The target was a C-type lectin domain-containing protein from Percomorphaceae: MYFTSTMYKVLCVVDAGWRNDDCSKRRPFSCFHNGLVLVKENKTWEEAMERCRQQHRDLVSVTSESVLLETLRTSRWAQAARVWTGLRFLAGGWLWVSGETVSYQAWSPGETPQCPAWIRRCGALSLEGRRWESWDCADTLNFVCNIE

The starting antibody Fv, numbered sequentially along each chain: VH: EVQLQESGPSLVKPSQTLSLTCSVTGDSITLGFWSWIRKFPGNKLEYMGYIDLFGDTTYHPSLKSRISITRDTSKNQYYLQLNSVTTEDTATYYCASGSSPVWGAGTTVTVSS VL: DIVLTQSPATLSVTPGDSVSLSCRASQSVSSALHWYQQKSHESPRLLIKYAKTLASGIPSRFSGSGSGTDFTLSINSVETEDFGMYFCQQSYNRLKTFGGGTKLEIK

Backbone model:
């Protein structure tokens, strides 16, 4: 499991409350990781997917409201208004590249998820709208990877 | 339906601070991001900056030493402060939502002695 | 930041003419480019979103084209209510920027 210094946050439960700075040195009672990393490189969807798989796991699968919020929080330092997710349109349907089921839905108003524009076959997270948008897979965006 | 309304003084003296309020109805300002934009007398638009859902701000580089955008989530309002104004800050000031977007009606502020 | 350059600065036409307004970005903004109309004493009105998609309630005589760095707003058969200022705006970055505007005026 790899963390970058910009994305490495460990929250520990201690008797007096939450602390951010003690976990890695002391083997504390329990620690929480955000489980996501923002990669501030502009890559096409395919390049981003490969980059995630080389050093982490996959592009993020936004499978719940809590993962959506954590992805947004992870992306708060991005300058772009959108980041790549693992969402891809293939074989007549949207899927997560990780293999997880697409049951939670967070499409932006006005999107047509059953019939995306033919050029917009990848899913990005709009940081402004906090919702998914179909996007041209060939565009270059920052992206969010899952960490093992 | 989201609605935004600017309020504040129409006249500010040079070297003073311009303070404006944007009142938002129909949506929570803890969601999305919320902007200030101004239009100068020559019909040029400038995106001044925004405050996001986490309370973090991003400002136009030319304004970063003078601008502050803050919010009060209990009142569903967000604010613009622009310090050390000059006559070049005379403009119509708009608040706007980031997502659909929705613009306020605008308020004209004149900076004059 | 991303600079948007609009041309021409002023365009004088008669009603019925067809016109094209240009917006060029200093770097690729993909399709995250929008067009606004602003008439005197009004808030800006969204015309075209994401380069090509007509906003709700906008007449079909308006259309948009382009991707990346070069974008065009077209008005087929200008009507008298179309005179005013036109701005492009990018939403590729969180910090939005506007073009300098094109004034469409009656000849």
């Amino acid at each position: 499991m790899y963390f970058t210094s910009t994305m490495y946050k460990v929250l520990c439960v201690v008797d007096a409350g939450w602390r951010n700075d003690d976990c890695s040195k002391r083997r504390p009672f329990s620690c929480f990781h955000n489980g996501l990393v923002l990669v501030k490189e502009n890559k096409t969807w395919e390049e981003a997917m490969e980059r995630c798989r080389q050093q982490h796991r996959d592009l993020v699968s936004v499978t719940s409201e809590s993962v959506l919020l954590e992805t947004l929080r992870t992306s708060r330092w991005a300058q772009a208004a959108r980041v790549w997710t693992g969402l891809r349109f293939l074989a007549g349907g949207w899927l997560w590249v990780s293999g997880e089921t697409v049951s939670y839905q967070a499409w932006s108003p006005g999107e047509t998820p059953q019939c995306p524009a033919w050029i917009r076959r990848c899913g990005a997270l709009s940081l402004e709208g906090r919702r998914w948008e179909s996007w041209d897979c060939a565009d270059t965006l920052n992206f969010v990877c899952n960490i093992e | 339906e989201v609605q935004l309304q600017e309020s504040g003084p129409s006249l500010v003296k040079p070297s003073q601070t311009l303070s404006l309020t944007c009142s938002v109805t129909g949506d929570s300002i803890t969601l999305g991001f919320w902007s200030w934009i101004r239009k100068f007398p020559g019909n040029k638009l400038e995106y001044m900056g925004y405050i996001d859902l986490f309370g973090d701000t991003t400002y136009h580089p030319s304004l970063k030493s003078r601008i502050s955008i803050t919010r009060d989530t209990s009142k569903n309002q967000y604010y613009l402060q622009l310090n050390s104004v000059t006559t070049e800050d005379t403009a119509t000031y708009y608040c706007a939502s980031g997502s659909s977007p929705v613009w306020g009606a605008g308020t004209t502020v004149t900076v004059s002695s | 930041d991303i600079v948007l350059t609009q041309s021409p600065a002023t365009l004088s036409v008669t009603p019925g003419d067809s016109v094209s307004l240009s917006c060029r970005a200093s770097q690729s903004v993909s399709s995250a480019l929008h067009w606004y109309q602003q008439k005197s004493h009004e808030s800006p009105r969204l015309l075209i979103k994401y380069a090509k998609t007509l906003a709700s309630g906008i007449p079909s005589r308006f259309s948009g084209s382009g991707s990346g760095t070069d974008f065009t707003l077209s008005i087929n058969s200008v009507e008298t209510e179309d005179f005013g200022m036109y701005f492009c705006q990018q939403s590729y970055n969180r910090l939005k920027t506007f073009g300098g505007g094109t004034k469409l005026e009656i000849k």

All structures and binding outcomes here were computed predictions, and none was measured in an experiment.

## Design 1: VH T57->A

After VH T57->A, the binder showed a predicted gain in affinity over the starting Fv. Neither threonine nor alanine at this CDR-H2 position kept a steady contact with the target, so the contacts did not explain the gain. This design became the parent, the best design so far, on which further mutations were made.

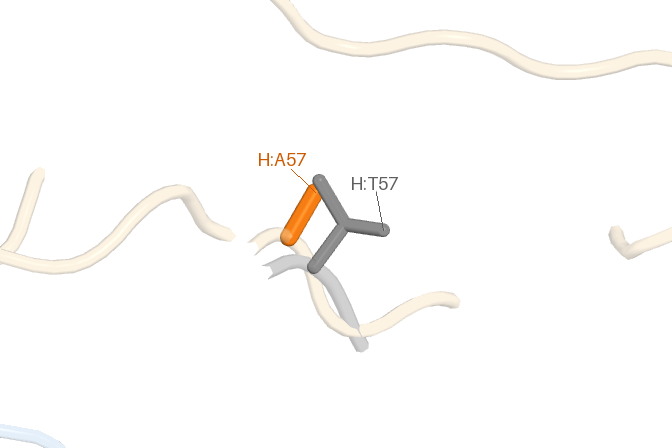
VH T57->A, with the old binder laid onto the new pose, the old side chain gray and the new orange; target residues, blue in other close-ups, were too distant to draw. The close-ups each come from a single predicted structure, whose polar contacts are dashed; the text counts only contacts that most of the models share.

## Design 2: VL Y92->N

The VL Y92->N mutant looked like a large step backward in predicted binding. In CDR-L3, asparagine kept the backbone hydrogen bond with target A81 but lost tyrosine's hydrogen bond to target N42. The aromatic ring went too, so this design alone could not show which loss mattered. The parent was kept.

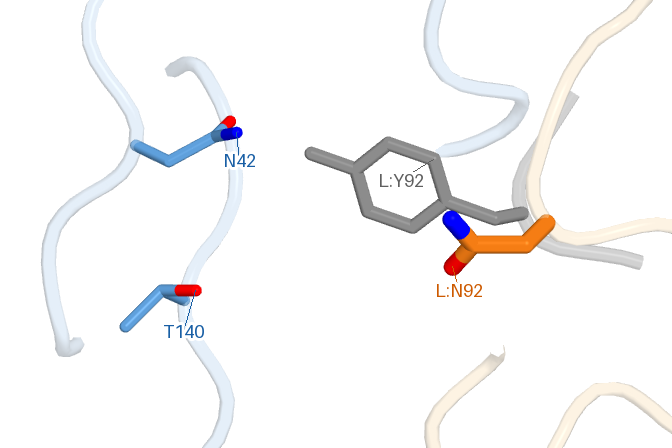
VL Y92->N, with target N42 and T140.

## Design 3: VL S30->H and S31->G

For VL S30->H with VL S31->G, the prediction was sharply reduced binding. In the parent's CDR-L1, S30 hydrogen-bonded to target D139, while S31 grazed target W135 and D139. The mutant could not be placed reliably, leaving its contacts unknown. Histidine may have been too bulky, or glycine may have loosened the loop. Neither was retained.

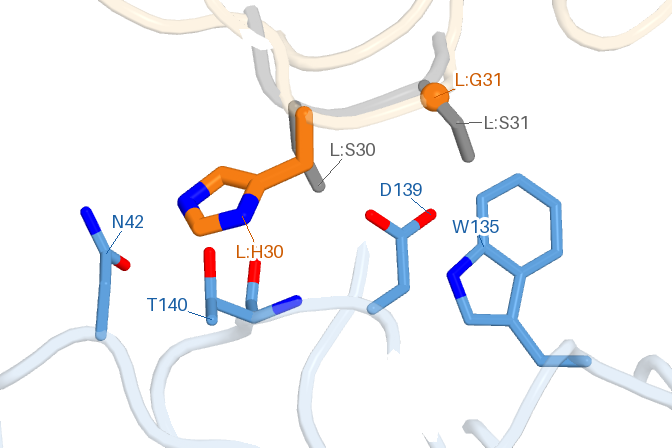
VL S30->H and S31->G laid onto the parent's pose, with target N42, W135, D139 and T140.

## Design 4: VL S31->Y and S91->I

With VL S31->Y and VL S91->I, the modelled binder held the target about as firmly as the parent did. Despite its size, tyrosine only brushed target I119, R120, D136 and D139. In CDR-L3, isoleucine preserved the hydrogen bond to target R82, which came from the backbone and so did not require serine. VL R94 gained packing against target A80, but the parent stayed unchanged.

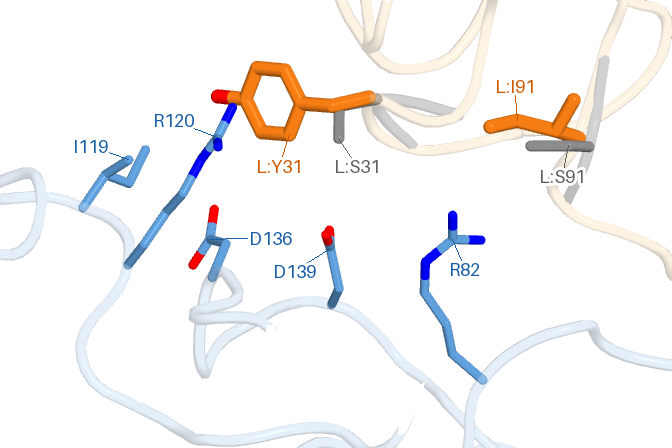
VL S31->Y and S91->I, with the parent laid onto the new pose beside target R82, I119, R120, D136 and D139.

## Design 5: VL Y92->F

With VL Y92->F, the design ranked above the parent in predicted binding. Removing the hydroxyl cost the hydrogen bond to target N42, but the ring now packed against target L141, and the backbone bond with target A81 remained. Asparagine had lost the same bond and fared far worse, suggesting that the ring was the valuable part of tyrosine. VL F92 was carried forward.

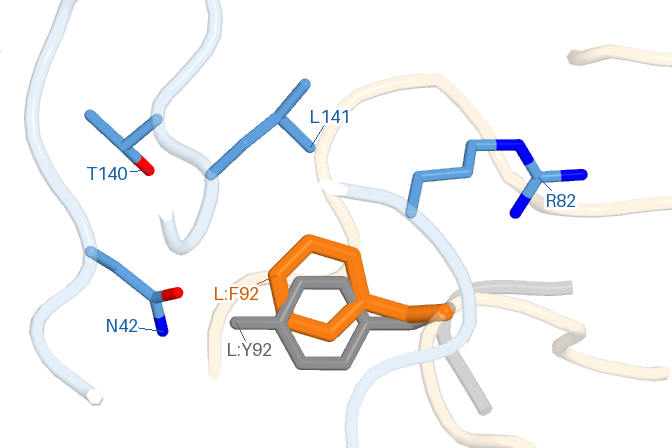
VL Y92->F, with target N42, R82, T140 and L141.

## Design 6: VH D56->W

The predicted effect of VH D56->W on binding was negative. The CDR-H2 aspartate had formed a salt bridge with R76 on a target helix, whereas tryptophan simply lay against that arginine. Aromatic rings can pair well with arginine, but here packing apparently did not make up for the lost charge pair. The aspartate stayed.

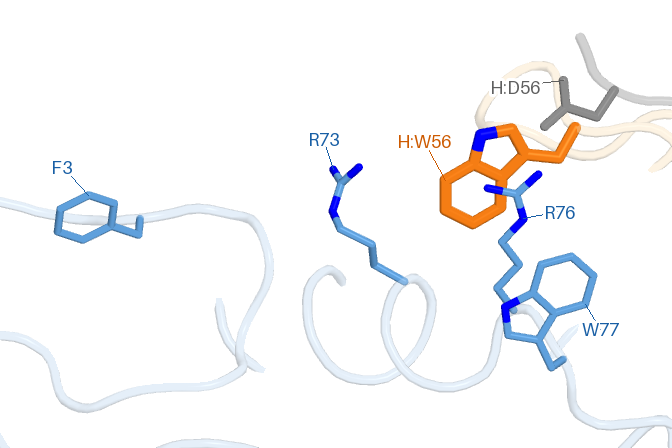
VH D56->W, with target F3, R73, R76 and W77.

## Design 7: VH F33->W

After VH F33->W, computed affinity rose above the parent's. The CDR-H1 phenylalanine had rested against target E128, and the larger indole reached target L127 as well. Covering more of this loop plausibly outweighed the loss of a hydrogen bond from VL R94 to the backbone of target S75. VH W33 joined the parent.

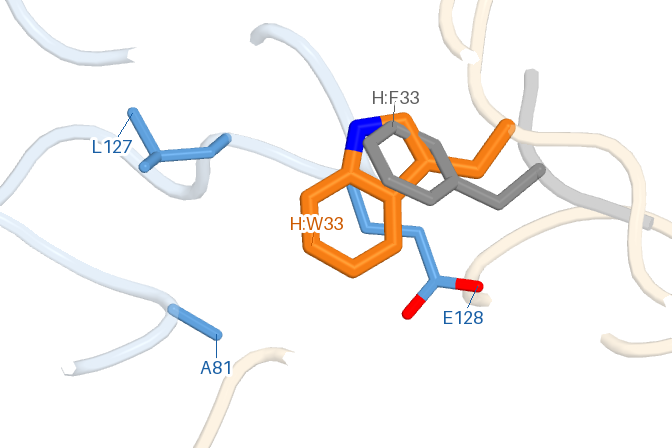
VH F33->W, with target A81, L127 and E128.

## Design 8: VH F54->D and VL A32->W

The mutant combining VH F54->D and VL A32->W looked like a major setback in the prediction. VH F54 in CDR-H2 had packed against target L72, R73 and R76, while VL A32 in CDR-L1 had only skimmed target R82 and W135. No trustworthy pose emerged. Replacing a nonpolar ring with a charge, or crowding tryptophan into an alanine's space, could each have been responsible. Both mutations were dropped.

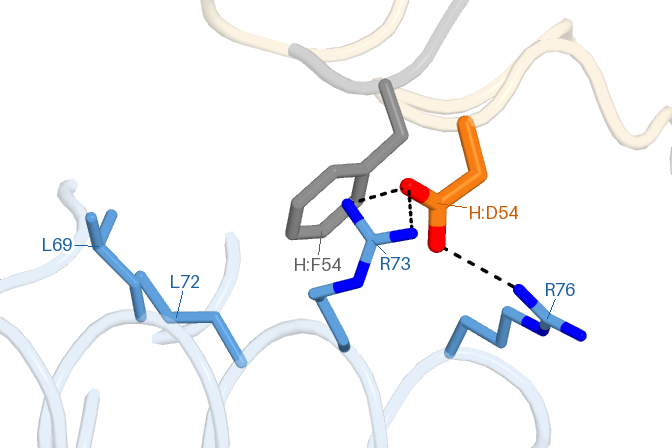
VH F54->D, with target L69, L72, R73 and R76.

## Design 9: VH D52->A

For VH D52->A, the prediction was much weaker binding. This CDR-H2 aspartate had made only marginal contact with target R76, and alanine made no lasting contact. VL A32 and R94 even gained packing elsewhere, so the contacts did not account for so large a loss. The aspartate may have supported the loop's shape or offset nearby positive charge, and it was retained.

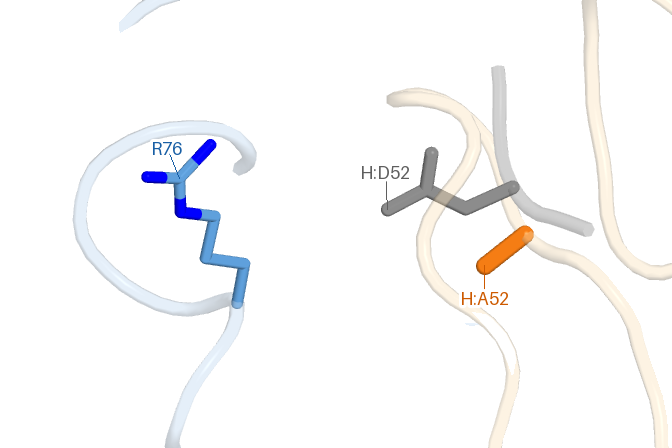
VH D52->A, with target R76.

## Design 10: VH F54->M

The computed effect of VH F54->M on binding was strongly negative. Methionine still lay against target R73 and R76 but lost target L72. A new salt bridge from VH D27 to target R130 and packing of VH W33 against target A81 did not compensate. A flexible nonpolar chain seemed a poor substitute for a broad, rigid ring on this helix, and the parent stood.

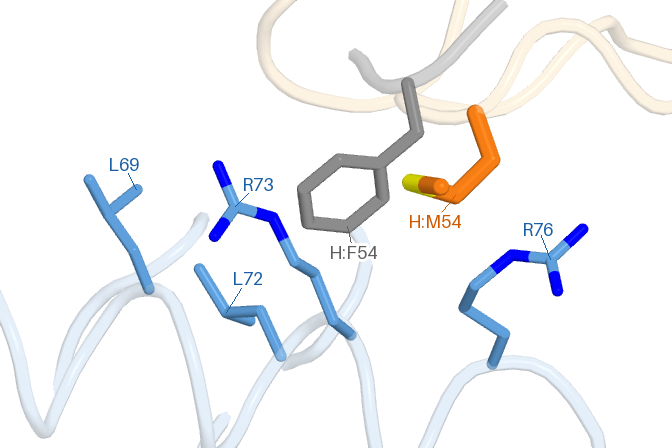
VH F54->M, with target L69, L72, R73 and R76.

## Design 11: VL Y50->A

With VL Y50->A, the design ranked below the parent in predicted binding. The CDR-L2 tyrosine had hydrogen-bonded to target R82 and E133 and packed against that arginine. Alanine kept none of these contacts, probably because it lacked both the reach and the hydroxyl. The tyrosine remained.

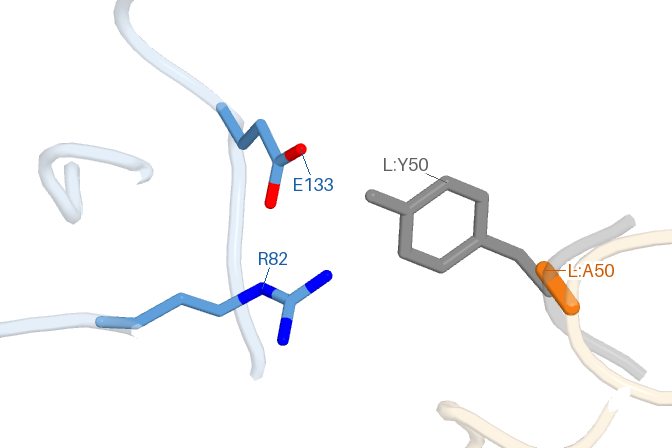
VL Y50->A, with target R82 and E133.

## Design 12: VH W33->F and G98->R

Together, VH W33->F and VH G98->R had a large negative effect on predicted binding. Phenylalanine still contacted target L127 and E128, and the CDR-H3 arginine formed a salt bridge with that glutamate, which glycine had scarcely reached. VL R94 gained packing, while VH L31 lost its contact with target R130.

The reversion undid an earlier gain, and replacing glycine may have strained the loop, but their shares could not be separated. A new salt bridge did not guarantee a better design, and neither mutation was kept.

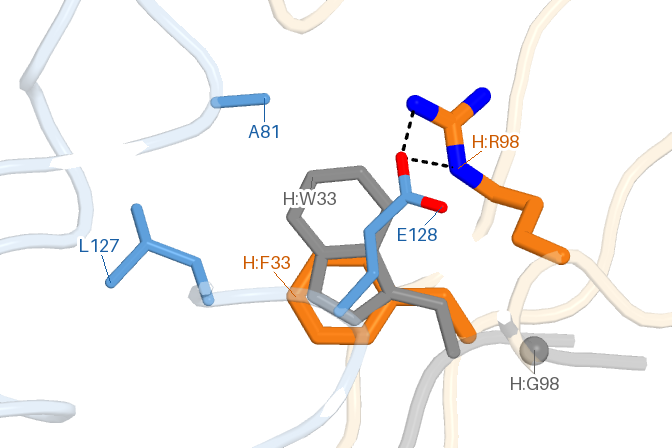
VH W33->F and G98->R, with target A81, L127 and E128.

## Design 13: VH S99->T and VL S31->I

After VH S99->T and VL S31->I, the binder gained predicted affinity over the parent. In CDR-H3, threonine packed against target E128 as serine had. VL S31 had only grazed target R120, whereas isoleucine settled against both R120 and W135 of the target. VH D56 also gained contact with target W77. The added nonpolar packing offered a plausible explanation, although neither mutation was tested alone. Both were carried forward.

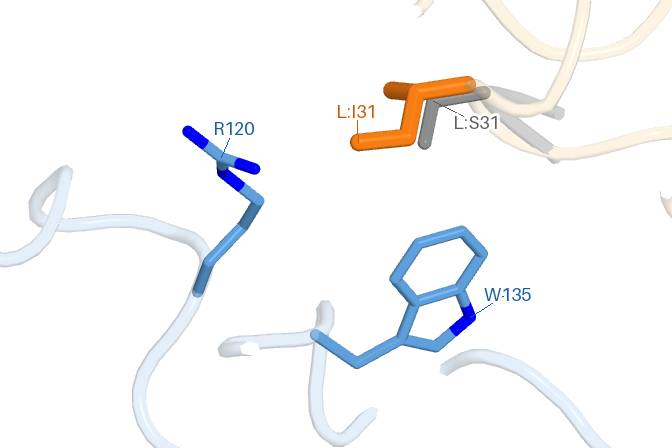
VL S31->I, with target R120 and W135.

## Design 14: VL S30->T

The VL S30->T mutant looked like a step backward in modelled binding. Serine had hydrogen-bonded to target D139 and packed against target W135, while threonine merely rested against the aspartate. Among other shifts, neighbouring VL I31 lost its packing with target R120. The extra methyl group may have kept the hydroxyl from lining up with its partner. Serine was retained.

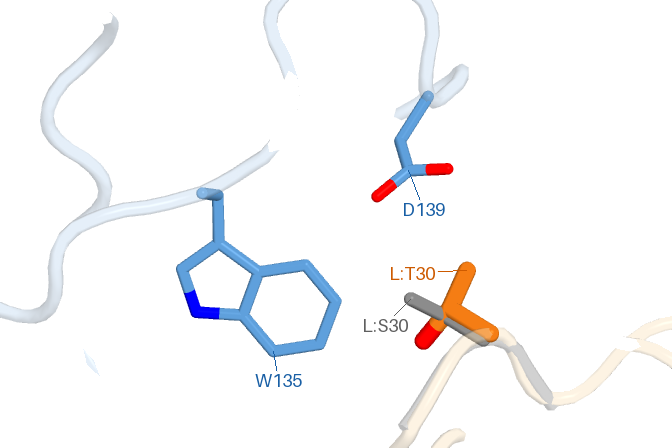
VL S30->T, with the parent laid onto the new pose beside target W135 and D139.

## Design 15: VL N93->T

For VL N93->T, the prediction was essentially unchanged binding. The CDR-L3 asparagine had lightly touched target Q79, A80 and A81, and threonine brushed only the two alanines. Target W135 gained packing from VL F92 and lost it from VL Y50. Neither side chain at VL position 93 appeared to contribute much, and the parent was kept.

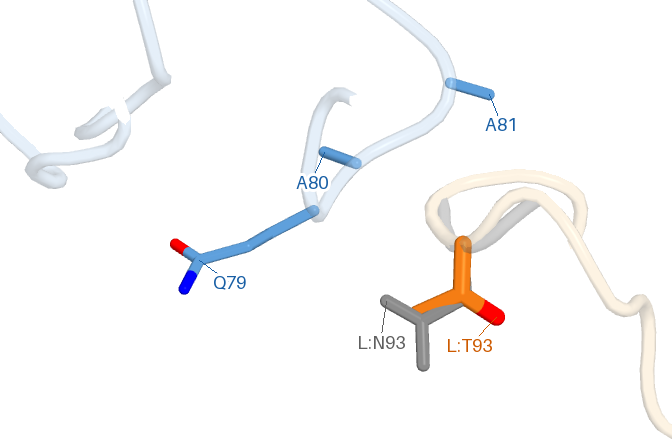
VL N93->T, with target Q79, A80 and A81.

## Design 16: VL F92->Y

With VL F92->Y, the binder was predicted to hold the target less firmly. Tyrosine kept the contacts with target A81 and L141 and added a hydrogen bond to the backbone of target T140, but lost packing against target A80. The new bond may not have repaid the cost of taking a hydroxyl out of water. The result agreed with design 5, and phenylalanine stayed.

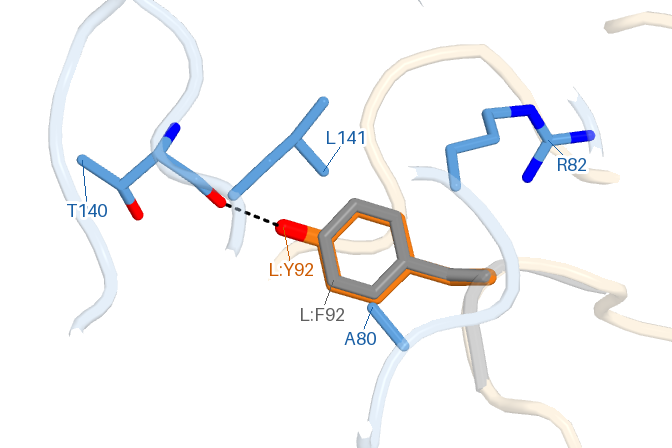
VL F92->Y, with target A80, R82, T140 and L141.

## Design 17: VH W33->A

With VH W33->A, the design ranked far below the parent in predicted binding. Alanine still met target E128 but no longer reached target L127, and VL F92 lost its packing against target A80. New contacts from VH F54 and VL R94 did not offset this. The target loop seemed to favor a large covering side chain, and the mutation was discarded.

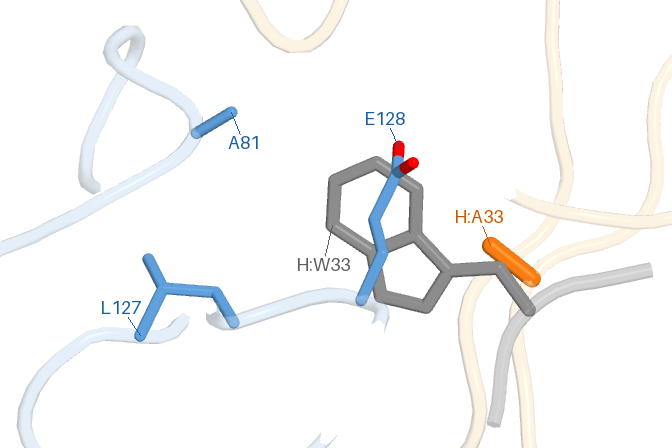
VH W33->A, with target A81, L127 and E128.

## What the predictions favored

Design 13 was the best overall, with predicted binding far better than the starting Fv's. It carried VH F33->W, T57->A and S99->T, together with VL S31->I and Y92->F.

Its sequence: VH: EVQLQESGPSLVKPSQTLSLTCSVTGDSITLGWWSWIRKFPGNKLEYMGYIDLFGDATYHPSLKSRISITRDTSKNQYYLQLNSVTTEDTATYYCASGTSPVWGAGTTVTVSS VL: DIVLTQSPATLSVTPGDSVSLSCRASQSVSIALHWYQQKSHESPRLLIKYAKTLASGIPSRFSGSGSGTDFTLSINSVETEDFGMYFCQQSFNRLKTFGGGTKLEIK

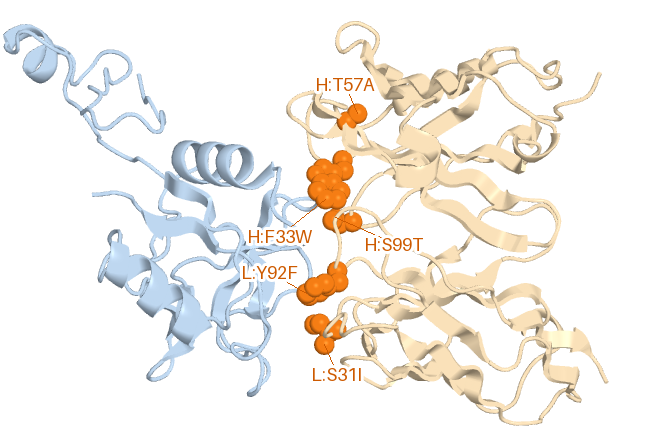
The whole final complex, with the target pale blue, the binder pale orange and side chains that differed from the start as orange spheres.

The predictions favored aromatic side chains at the main packing sites: tryptophan at VH 33 over target L127 and E128, phenylalanine at VH 54 against the target helix around L72, and phenylalanine at VL 92 against target A80 and L141. Tyrosine at VL 50 combined packing with hydrogen bonds to target R82 and E133. VL I31 and VH T99 were favored as a pair, and VH A57 helped for no evident reason.

Around the rings, the preferred polar residues were VH D56 and D52 near target R76, and the small VL S30 beside target D139. VL R94 bonded to the target backbone and VL K96 formed a salt bridge with target E128, though neither was varied.

The predictions argued against replacing the rings with smaller or flexible side chains, removing either CDR-H2 aspartate, enlarging VL S30, or restoring the hydroxyl at VL 92.